The surface covered here, on elongation factor Tu from Epilithonimonas, is built mostly from two loops and the strands beside them. One loop mixes serines with hydrophobic side chains. The other is acidic and runs through a leucine and a phenylalanine toward a further glutamate. The binder is an antibody Fv. Every complex described is a computed model, and every binding outcome is a prediction from such models, not a measurement.

Target sequence: MERKPDFKAQITYFSSYKSGLTSPFSSGFRCVLRFPFINKDFFCIQNYIDTELVFPGENVTTNISVLDNIKDLYKGLDFELFLNTVKIGEGVITEVYLSSSST

Starting Fv: VH: EVQLVESGGGLVKPGGSLRLSCAASGFTFSSYYMHWVRQTPEKRLEWVATIGNDGSSKYFPDSVKGRFTISRDNAKNSLYLQMNSLRAEDTAVYYCARGKRRGGKFISSVFEVWGQGTTVTVSS VL: DIVMTQTPLSLSVTPGQPASISCKSSQRLVDFNGRTHLNWYLQKPGQSPQLLIYYVSDRASGVPDRFSGSGSGTDFTLKISRVEAEDVGVYYCMQGLQYPFTFGGGTKVEIK

Structure prediction before any mutation:
């Protein structure tokens, strides 16, 4: 049914002033995930834990599923989020789901 | 039973201030976005303010930004609207409204439950 | 700001007959996920507004299935398949796509 998440994160989305975006993000939202020191961008899907909608400038706790093989994730790893070429927010991994998330 | 009861409305001169309260009962107040919506004498509905469930997110239209403040006390199940520098065009019935939840998640853009309203009249 | 325009301004309906209310927005109401943020409220005489429909077509709890919403892009419709006496009042559409949230001017429904 739903893709199993790879990790949980806290995300801060930039305000509309910074990103130029005015519409809310909702669960199932697809965007580009970028980690420091990894020379590859990843597509990801977010599933917000407490809310269906997150407006620009808000914080959210979310499960994230990466649409590719990914390794070496750890609690405290920072990352950036992009919609196309626009950086829309930043996050930090708060929990990594291991082999149990593949079953 | 879910209830929202507004109070604090009245007659005030232009430039004056009022503080509206909304007492909530029958639900877990701290799990909901809350809103103020007003209805003008011409029966137009205008969104006035939104506050997130923990009080950290606050939104206002330009018409009231800088003059109105929204706050909540989750321990007292209460929502507040502080209105300063009131103008004749602020005359309206003010409703508090509770955002919707679905599937254990809140939907902050949908006003599911509305109070009875409190009347604010701004005239000289 | 997104302008919401309702037509007609008022509507007189014979009981048991259908009614249709139009709402047009000044821009598309679809978000990044393809969700469309159009809500409908009813204010019965002497009462507060009440939620009827959200996300274009999802009925709120307790709303009879004679109420249906449809539309896409900038054009939206609320239909009442068989108007009853308790359906009288003013119907408002609202967009929830972006702040500031904005309402249509209302459509008054009366019984002939």
């Amino acid at each position: 049914m739903e893709r199993k998440p790879d990790f949980k994160a806290q995300i801060t989305y930039f305000s509309s002033y910074k990103s130029g975006l005015t519409s809310p993000f909702s669960s199932g939202f697809r965007c580009v995930l970028r980690f420091p020191f990894i020379n590859k961008d990843f597509f990801c899907i977010q599933n917000y834990i407490d809310t269906e909608l997150v407006f620009p400038g808000e914080n959210v706790t979310t499960n994230i599923s990466v649409l590719d093989n990914i390794k070496d994730l750890y609690k405290g790893l920072d990352f950036e989020l992009f919609l196309n070429t626009v950086k829309i927010g930043e996050g930090v991994i708060t929990e990594v789901y291991l082999s149990s998330s593949s079953t | 039973e879910v209830q929202l009861v507004e109070s604090g409305g009245g007659l005030v001169k232009p430039g004056g201030s009022l503080r509206l309260s909304c007492a909530a009962s029958g639900f877990t107040f701290s799990s909901y976005y809350m809103h103020w919506v007003r209805q003008t004498p011409e029966k137009r509905l205008e969104w006035v303010a939104t506050i997130g469930n923990d009080g950290s997110s606050k939104y206002f239209p330009d018409s009231v930004k800088g003059r109105f403040t929204i706050s909540r006390d989750n321990a007292k199940n209460s929502l507040y609207l502080q209105m300063n520098s009131l103008r004749a065009e602020d005359t309206a019935v003010y409703y508090c409204a509770r955002g919707k939840r679905r599937g254990g998640k809140f939907i902050s853009s949908v006003f599911e439950v509305w109070g009875q309203g409190t009347t604010v009249t701004v005239s000289s | 700001d997104i302008v919401m325009t309702q037509t007609p301004l008022s509507l007189s309906v014979t009981p048991g007959q259908p009614a249709s209310i139009s709402c047009k927005s000044s821009q598309r109401l679809v978000d990044f996920n393809g969700r469309t943020h159009l809500n409908w409220y009813l204010q019965k005489p002497g009462q507060s507004p009440q939620l009827l429909i959200y996300y274009v077509s999802d009925r709120a709890s307790g709303v009879p299935d004679r109420f249906s919403g449809s539309g896409s892009g900038t054009d939206f419709t609320l239909k009442i398949s068989r108007v009853e006496a308790e359906d009288v009042g003013v119907y408002y559409c609202m967009q929830g796509l972006q702040y500031p949230f904005t309402f249509g001017g209302g459509t008054k429904v009366e019984i002939k």

Binder residues carry H: or L: for the heavy or light chain, and target residues have no prefix. Numbering is sequential along each chain and follows no antibody scheme.

At the start, CDR-H3 lies along the acidic stretch from Asp50 to Glu52, while CDR-L1 covers the loop around Phe25. CDR-L3 meets Thr22, Ser23 and Phe55, and CDR-H2 reaches Glu58. Each design is compared with the parent sequence, meaning the best so far, and its replacements are kept only if it becomes the new parent.

What happens when H:p.Ser108Trp puts a large ring in CDR-H3?

Result: Predicted binding is far weaker. The serine only grazes Leu53 and Phe55, and with tryptophan the complex cannot be modeled reliably. Lack of room is a plausible cause.

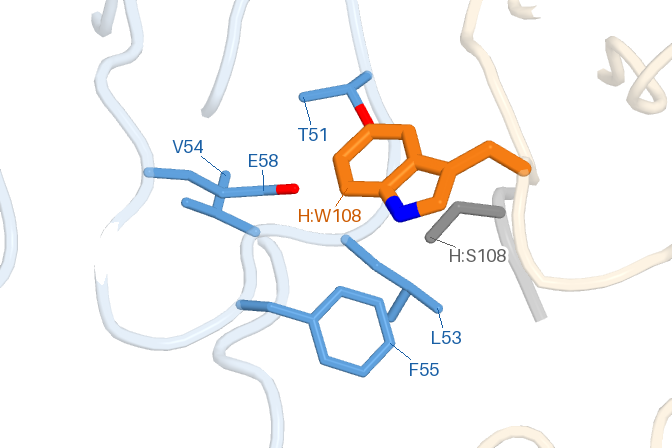
H:p.Ser108Trp, with the old side chain in gray, the new one in orange and target residues including Leu53 and Phe55 in blue. Here and below, any dashes link polar atoms that lie close in one sampled model; the description keeps to bonds found in a majority of the models.

How does a positive charge next door, H:p.Ile107Arg, fare?

Result: It is expected to hurt badly. The isoleucine rests against Glu52, whereas the arginine design has no dependable placement on the target. Fit may matter more here than pairing opposite charges.

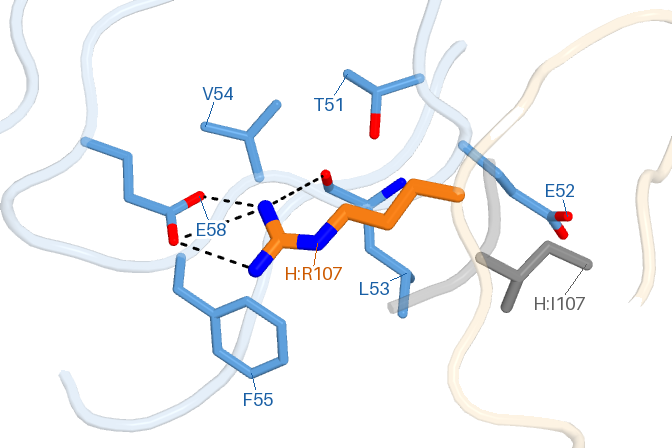
H:p.Ile107Arg beside target Glu52 and Leu53.

What does H:p.Ser57Asn do in CDR-H2?

Result: Predicted binding is stronger, and this becomes the parent sequence. Serine makes no lasting contact, but the longer asparagine lies against Glu58 and hydrogen-bonds to the Asn59 backbone, which probably explains the gain. Nearby, H:Tyr59 shifts its hydrogen bond from Glu58 to the Pro56 backbone.

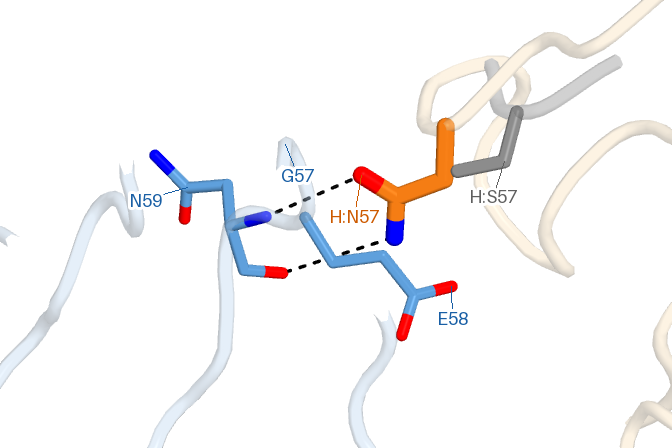
H:p.Ser57Asn with target Gly57, Glu58 and Asn59.

What about pairing L:p.Phe32His with L:p.Gly96Ala?

Result: Predicted binding is about the same, so the parent stays. Histidine keeps the phenylalanine's contacts with Ser23 and Phe25 but gives up Leu21 and Leu83. L:Ala96, like the glycine, merely brushes Phe55.

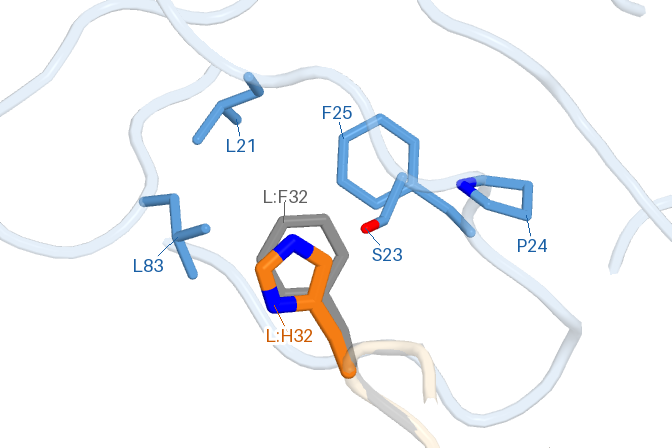
L:p.Phe32His among target Leu21, Ser23, Phe25 and Leu83.

What follows from combining H:p.Arg102Asp, L:p.Phe32Asn and L:p.Arg35Glu?

Result: The combination is expected to hurt greatly. The salt bridge from H:Arg102 to Glu52 disappears, as does the hydrogen bond from L:Tyr55, and L:Asn32 abandons the hydrophobic patch. Swapping two arginines near Glu52 for acids probably adds repulsion, though no single replacement can be blamed.

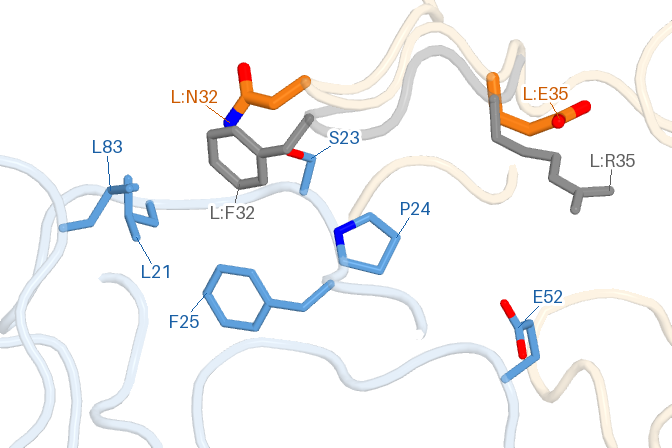
L:p.Phe32Asn and L:p.Arg35Glu with target Leu21, Phe25, Glu52 and Leu83.

How does CDR-L1 respond to L:p.Asn33Ser?

Result: Predicted binding weakens. Asparagine hydrogen-bonds to Ser26, and in this parent the shorter serine hardly reaches it.

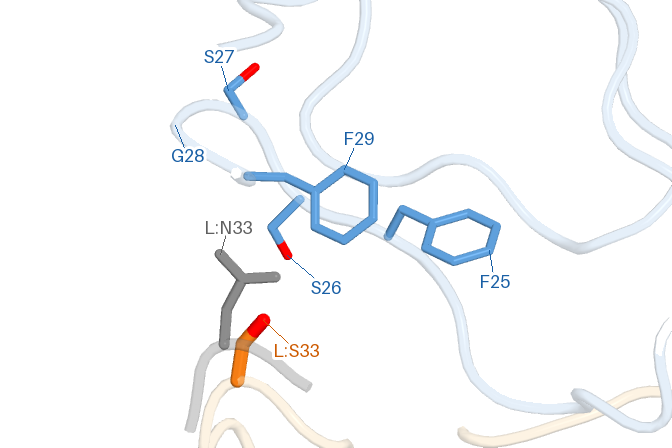
L:p.Asn33Ser near target Ser26, Ser27 and Phe29.

What if the reversion H:p.Asn57Ser accompanies H:p.Phe106Tyr?

Result: The pair is expected to hurt. H:Ser57 loses the contacts with Glu58 and Asn59. H:Tyr106 keeps the phenylalanine's packing against Asp50 and Thr51, and its backbone still hydrogen-bonds to Asp50, Thr51 and Glu52.

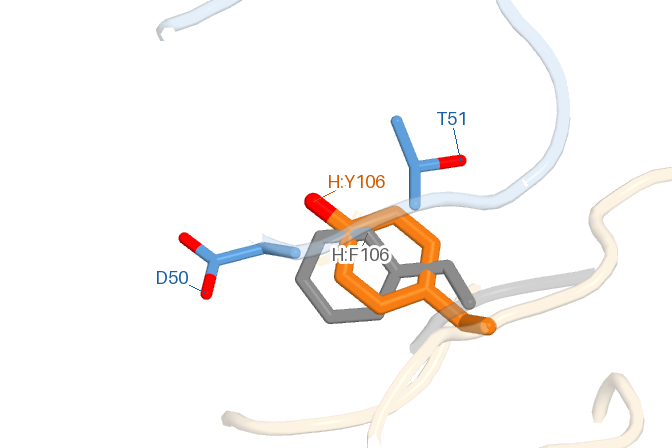
H:p.Phe106Tyr beside target Asp50 and Thr51.

And H:p.Phe106Tyr on its own?

Result: Predicted binding is again weaker, so the tyrosine carries a cost even with H:Asn57 in place. Its contacts match those of phenylalanine and do not explain why.

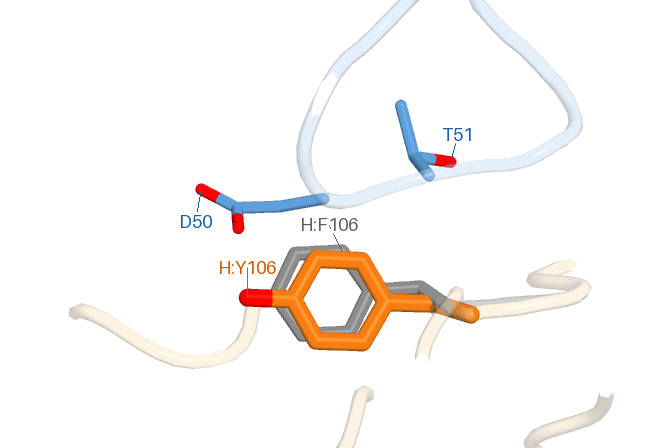
Target Asp50 and Thr51 with H:p.Phe106Tyr.

What difference does the bigger ring of L:p.Phe32Trp make?

Result: Predicted binding is essentially unchanged, and the phenylalanine stays. Both rings touch Leu21, Ser23, Phe25 and Leu83, so the extra bulk finds no new partner.

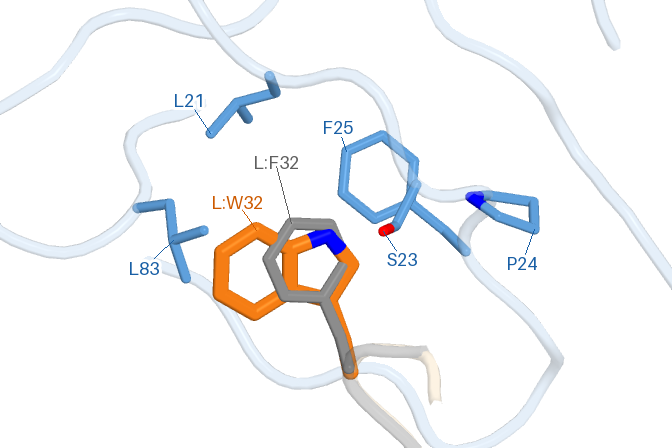
L:p.Phe32Trp with target Leu21, Ser23, Phe25 and Leu83.

How do H:p.Tyr59Met, L:p.Asp31Met and L:p.Leu97His work out together?

Result: They are expected to hurt. L:Met31 adds Phe25 to the existing Pro24 contact, and L:His97 gains a hydrogen bond to Ser23. However, H:Met59 trades the tyrosine's hold on Pro56 and Glu58 for contact with Gly57, and H:Tyr33 loses its hydrogen bond to Glu58. The heavy-chain losses may outweigh the light-chain gains.

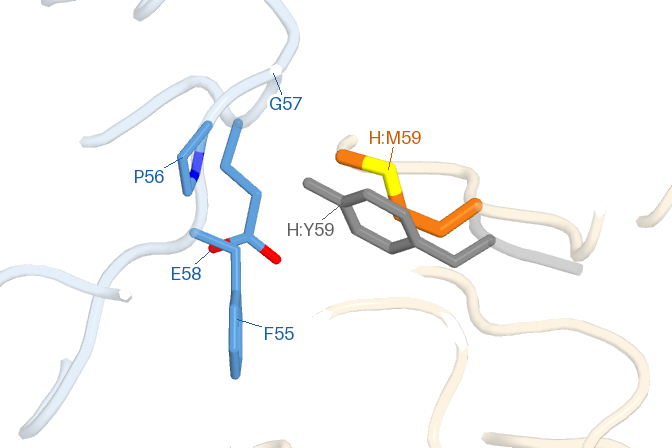
H:p.Tyr59Met near target Pro56, Gly57 and Glu58.

What is the effect of removing a hydroxyl from CDR-H1 with H:p.Tyr33Phe?

Result: Predicted binding is weaker. Phenylalanine stays near Glu58 but cannot hydrogen-bond to it, which points to the hydroxyl as a useful part of this side chain.

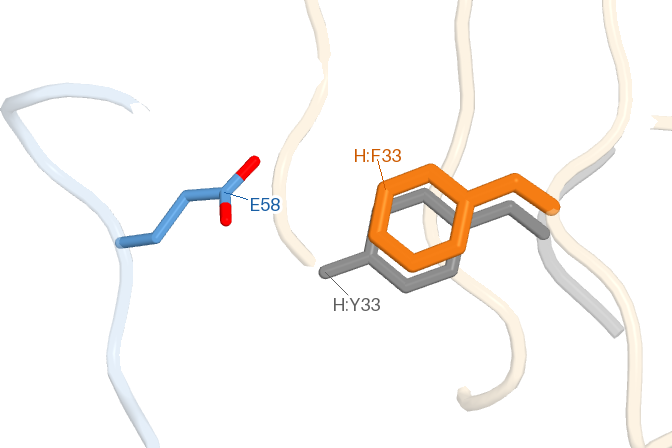
H:p.Tyr33Phe beside target Glu58.

Where do H:p.Tyr33Asn, H:p.Arg102His and L:p.Phe32Leu take the design?

Result: Toward weaker predicted binding. H:Asn33 loses the Glu58 hydrogen bond, H:His102 loses the Glu52 salt bridge, and L:Leu32 only skims the patch that the ring covered. The share of each cannot be separated.

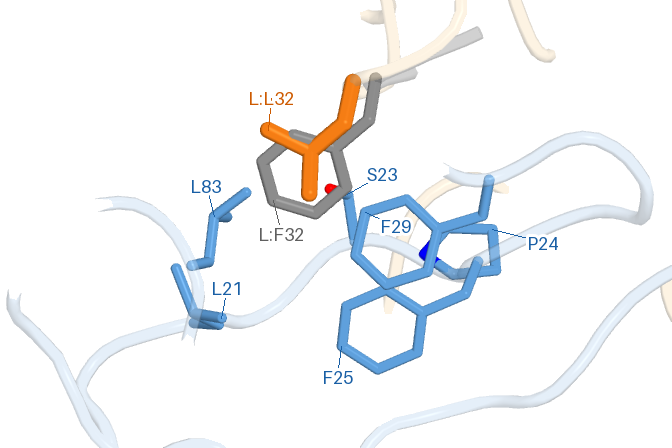
L:p.Phe32Leu among target Ser23, Phe25 and Leu83.

What comes of H:p.Phe106Arg with H:p.Ser109Asn in CDR-H3?

Result: The pair is expected to help, and both enter the parent sequence. H:Arg106 preserves the backbone hydrogen bonds and packing along the acidic loop, while H:Asn109 touches Phe55 as the serine did. A positive charge near Asp50 and Glu52 may be favorable, but no new salt bridge appears and neither replacement is tested alone.

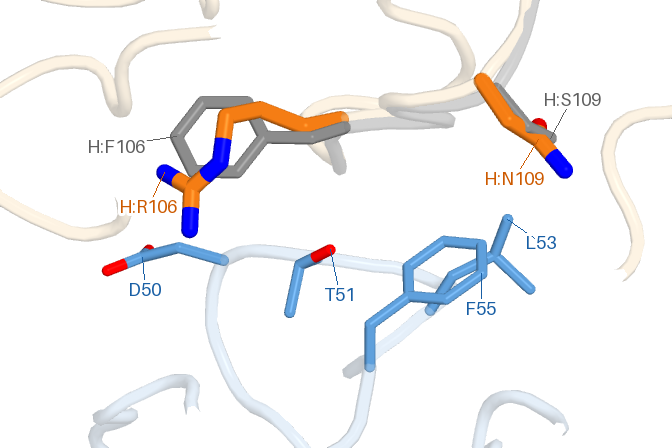
H:p.Phe106Arg and H:p.Ser109Asn with target Asp50, Thr51, Leu53 and Phe55.

How do L:p.Phe32His, L:p.Asn33Ser and L:p.Gly96Ala behave together in this parent?

Result: Predicted binding is stronger, and all three are carried forward. L:His32 keeps Leu21, Ser23 and Phe25, reaches Phe29 and Leu83, and hydrogen-bonds to Ser23, while its backbone pairs with that of Pro24. L:Ser33 gives up the bond to the Ser26 side chain, keeps the one to its backbone, and settles against Ser26 and Phe29. L:Ala96 still only brushes Phe55.

Earlier, these replacements were neutral or harmful in smaller groupings. Perhaps the small serine lets the histidine sit closer, although the altered CDR-H3 could also contribute.

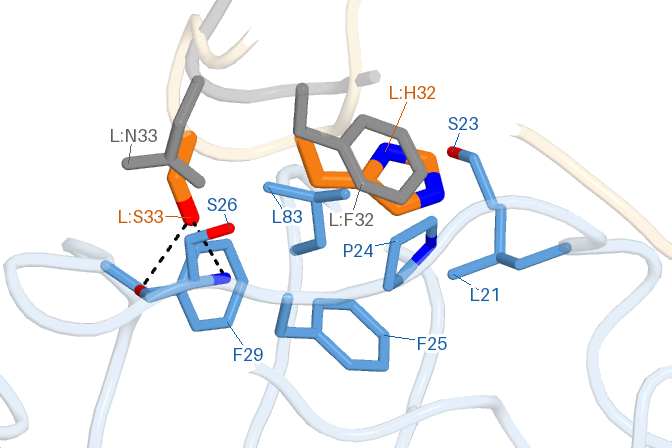
L:p.Phe32His and L:p.Asn33Ser with target Ser23, Pro24, Ser26 and Phe29.

What happens with H:p.Arg106Tyr plus the reversions H:p.Asn109Ser and L:p.Ser33Asn?

Result: Predicted binding is much weaker. H:Ser109 loses Leu53, L:Asn33 loses Phe29 and the Ser26 backbone, and L:Asp31 no longer hydrogen-bonds to Ser26. H:Tyr106 keeps the arginine's contacts without its charge. Several costs probably add up.

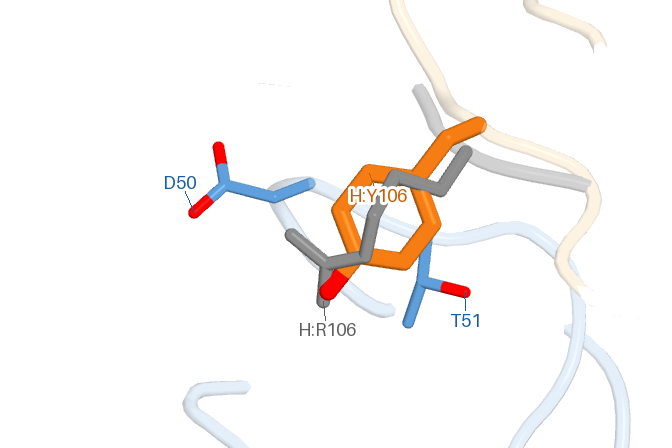
H:p.Arg106Tyr beside target Asp50 and Thr51.

How does an aliphatic side chain, H:p.Tyr33Leu, suit CDR-H1?

Result: It is expected to hurt severely. Leucine loses the Glu58 hydrogen bond and finds no stable contact. H:Asn57 also lets go of Glu58, H:Asn109 of Phe55 and L:His32 of Leu83, suggesting that the tyrosine helps position the wider interface.

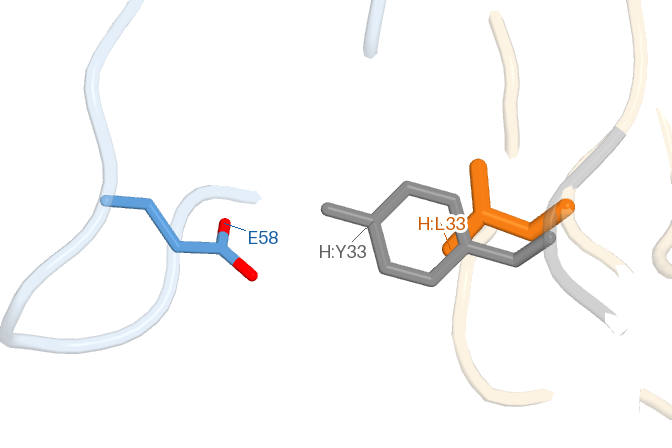
H:p.Tyr33Leu near target Glu58.

What does L:p.Asp31Ser change in CDR-L1?

Result: The design has weaker predicted binding. Aspartate rests on Pro24 and hydrogen-bonds to Ser26, whereas serine makes only glancing contact with Ser23 and Pro24. L:His32 and L:Ser33 lose some packing too, so these neighbors appear to work as a unit.

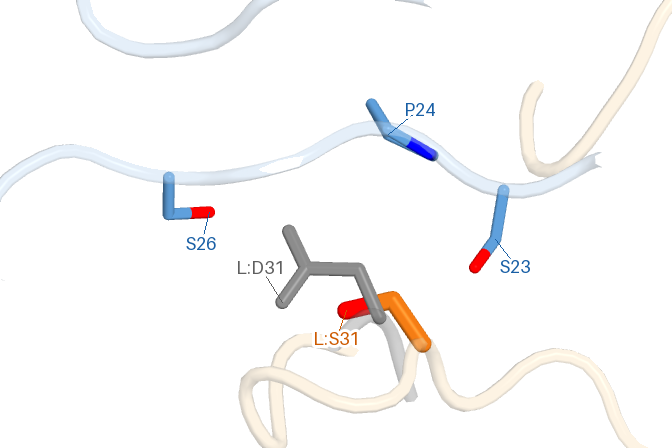
L:p.Asp31Ser with target Ser23, Pro24 and Ser26.

What about a smaller side chain in CDR-H2, H:p.Tyr59Ala?

Result: This is expected to hurt. The tyrosine hydrogen-bonds to Glu58 in this parent, and alanine holds no contact with the target. Some CDR-L1 contacts with Ser26 and Phe29 also fall away.

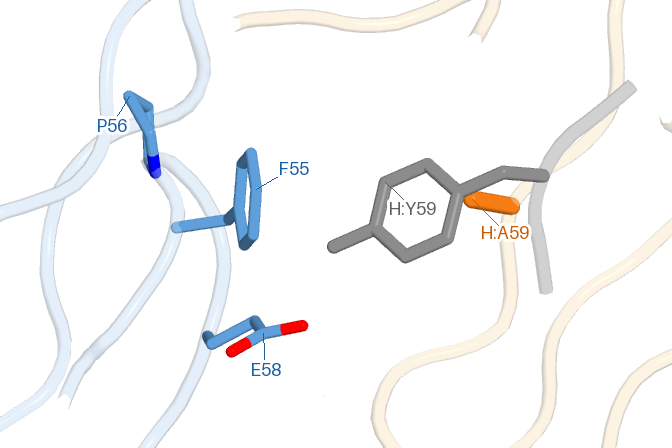
H:p.Tyr59Ala near target Phe55, Pro56 and Glu58.

The best design overall carries H:p.Ser57Asn, H:p.Phe106Arg, H:p.Ser109Asn, L:p.Phe32His, L:p.Asn33Ser and L:p.Gly96Ala. Its predicted binding is far stronger than that of the starting Fv, and its interface is modeled with confidence.

Final Fv: VH: EVQLVESGGGLVKPGGSLRLSCAASGFTFSSYYMHWVRQTPEKRLEWVATIGNDGSNKYFPDSVKGRFTISRDNAKNSLYLQMNSLRAEDTAVYYCARGKRRGGKRISNVFEVWGQGTTVTVSS VL: DIVMTQTPLSLSVTPGQPASISCKSSQRLVDHSGRTHLNWYLQKPGQSPQLLIYYVSDRASGVPDRFSGSGSGTDFTLKISRVEAEDVGVYYCMQALQYPFTFGGGTKVEIK

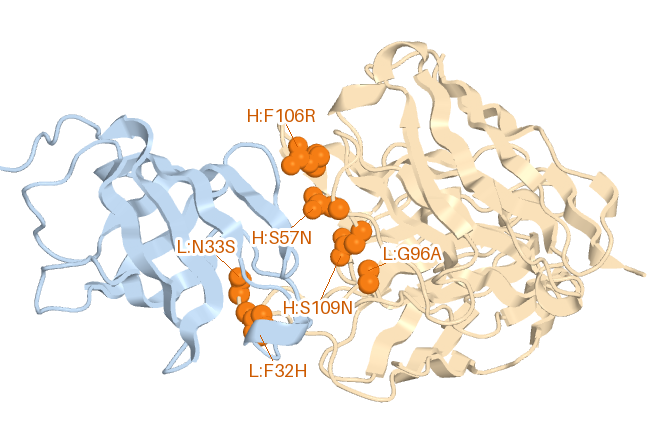
The whole final complex, with the target in pale blue, the binder in pale orange and side chains that differ from the start as orange spheres.

The predictions favor a binder that gives both target glutamates polar partners. Glu58 takes hydrogen bonds from H:Tyr33 and H:Tyr59, with H:Asn57 alongside. Glu52 takes a salt bridge from H:Arg102 and a hydrogen bond from L:Tyr55. CDR-H3 follows the acidic loop through H:Lys105 and the backbone of H:Arg106, an arginine favored together with H:Asn109. Leu53 and Phe55 are covered by H:Ile107, H:Asn109 and the rings of L:Tyr99 and L:Phe101.

On the other loop, the models favor a ring against Leu21, Phe25 and Leu83, with neighbors that hydrogen-bond to Ser26. The preferred arrangement is L:Asp31, L:His32 and L:Ser33, accompanied by L:Ala96. It is best treated as a set, since the serine alone weakens predicted binding.

The predictions argue against tryptophan in place of H:Ser108, arginine in place of H:Ile107 and tyrosine at heavy position 106. They also disfavor removing either tyrosine at Glu58, shortening L:Asp31 to serine, and combinations that give up both the Glu52 salt bridge and the CDR-L1 ring.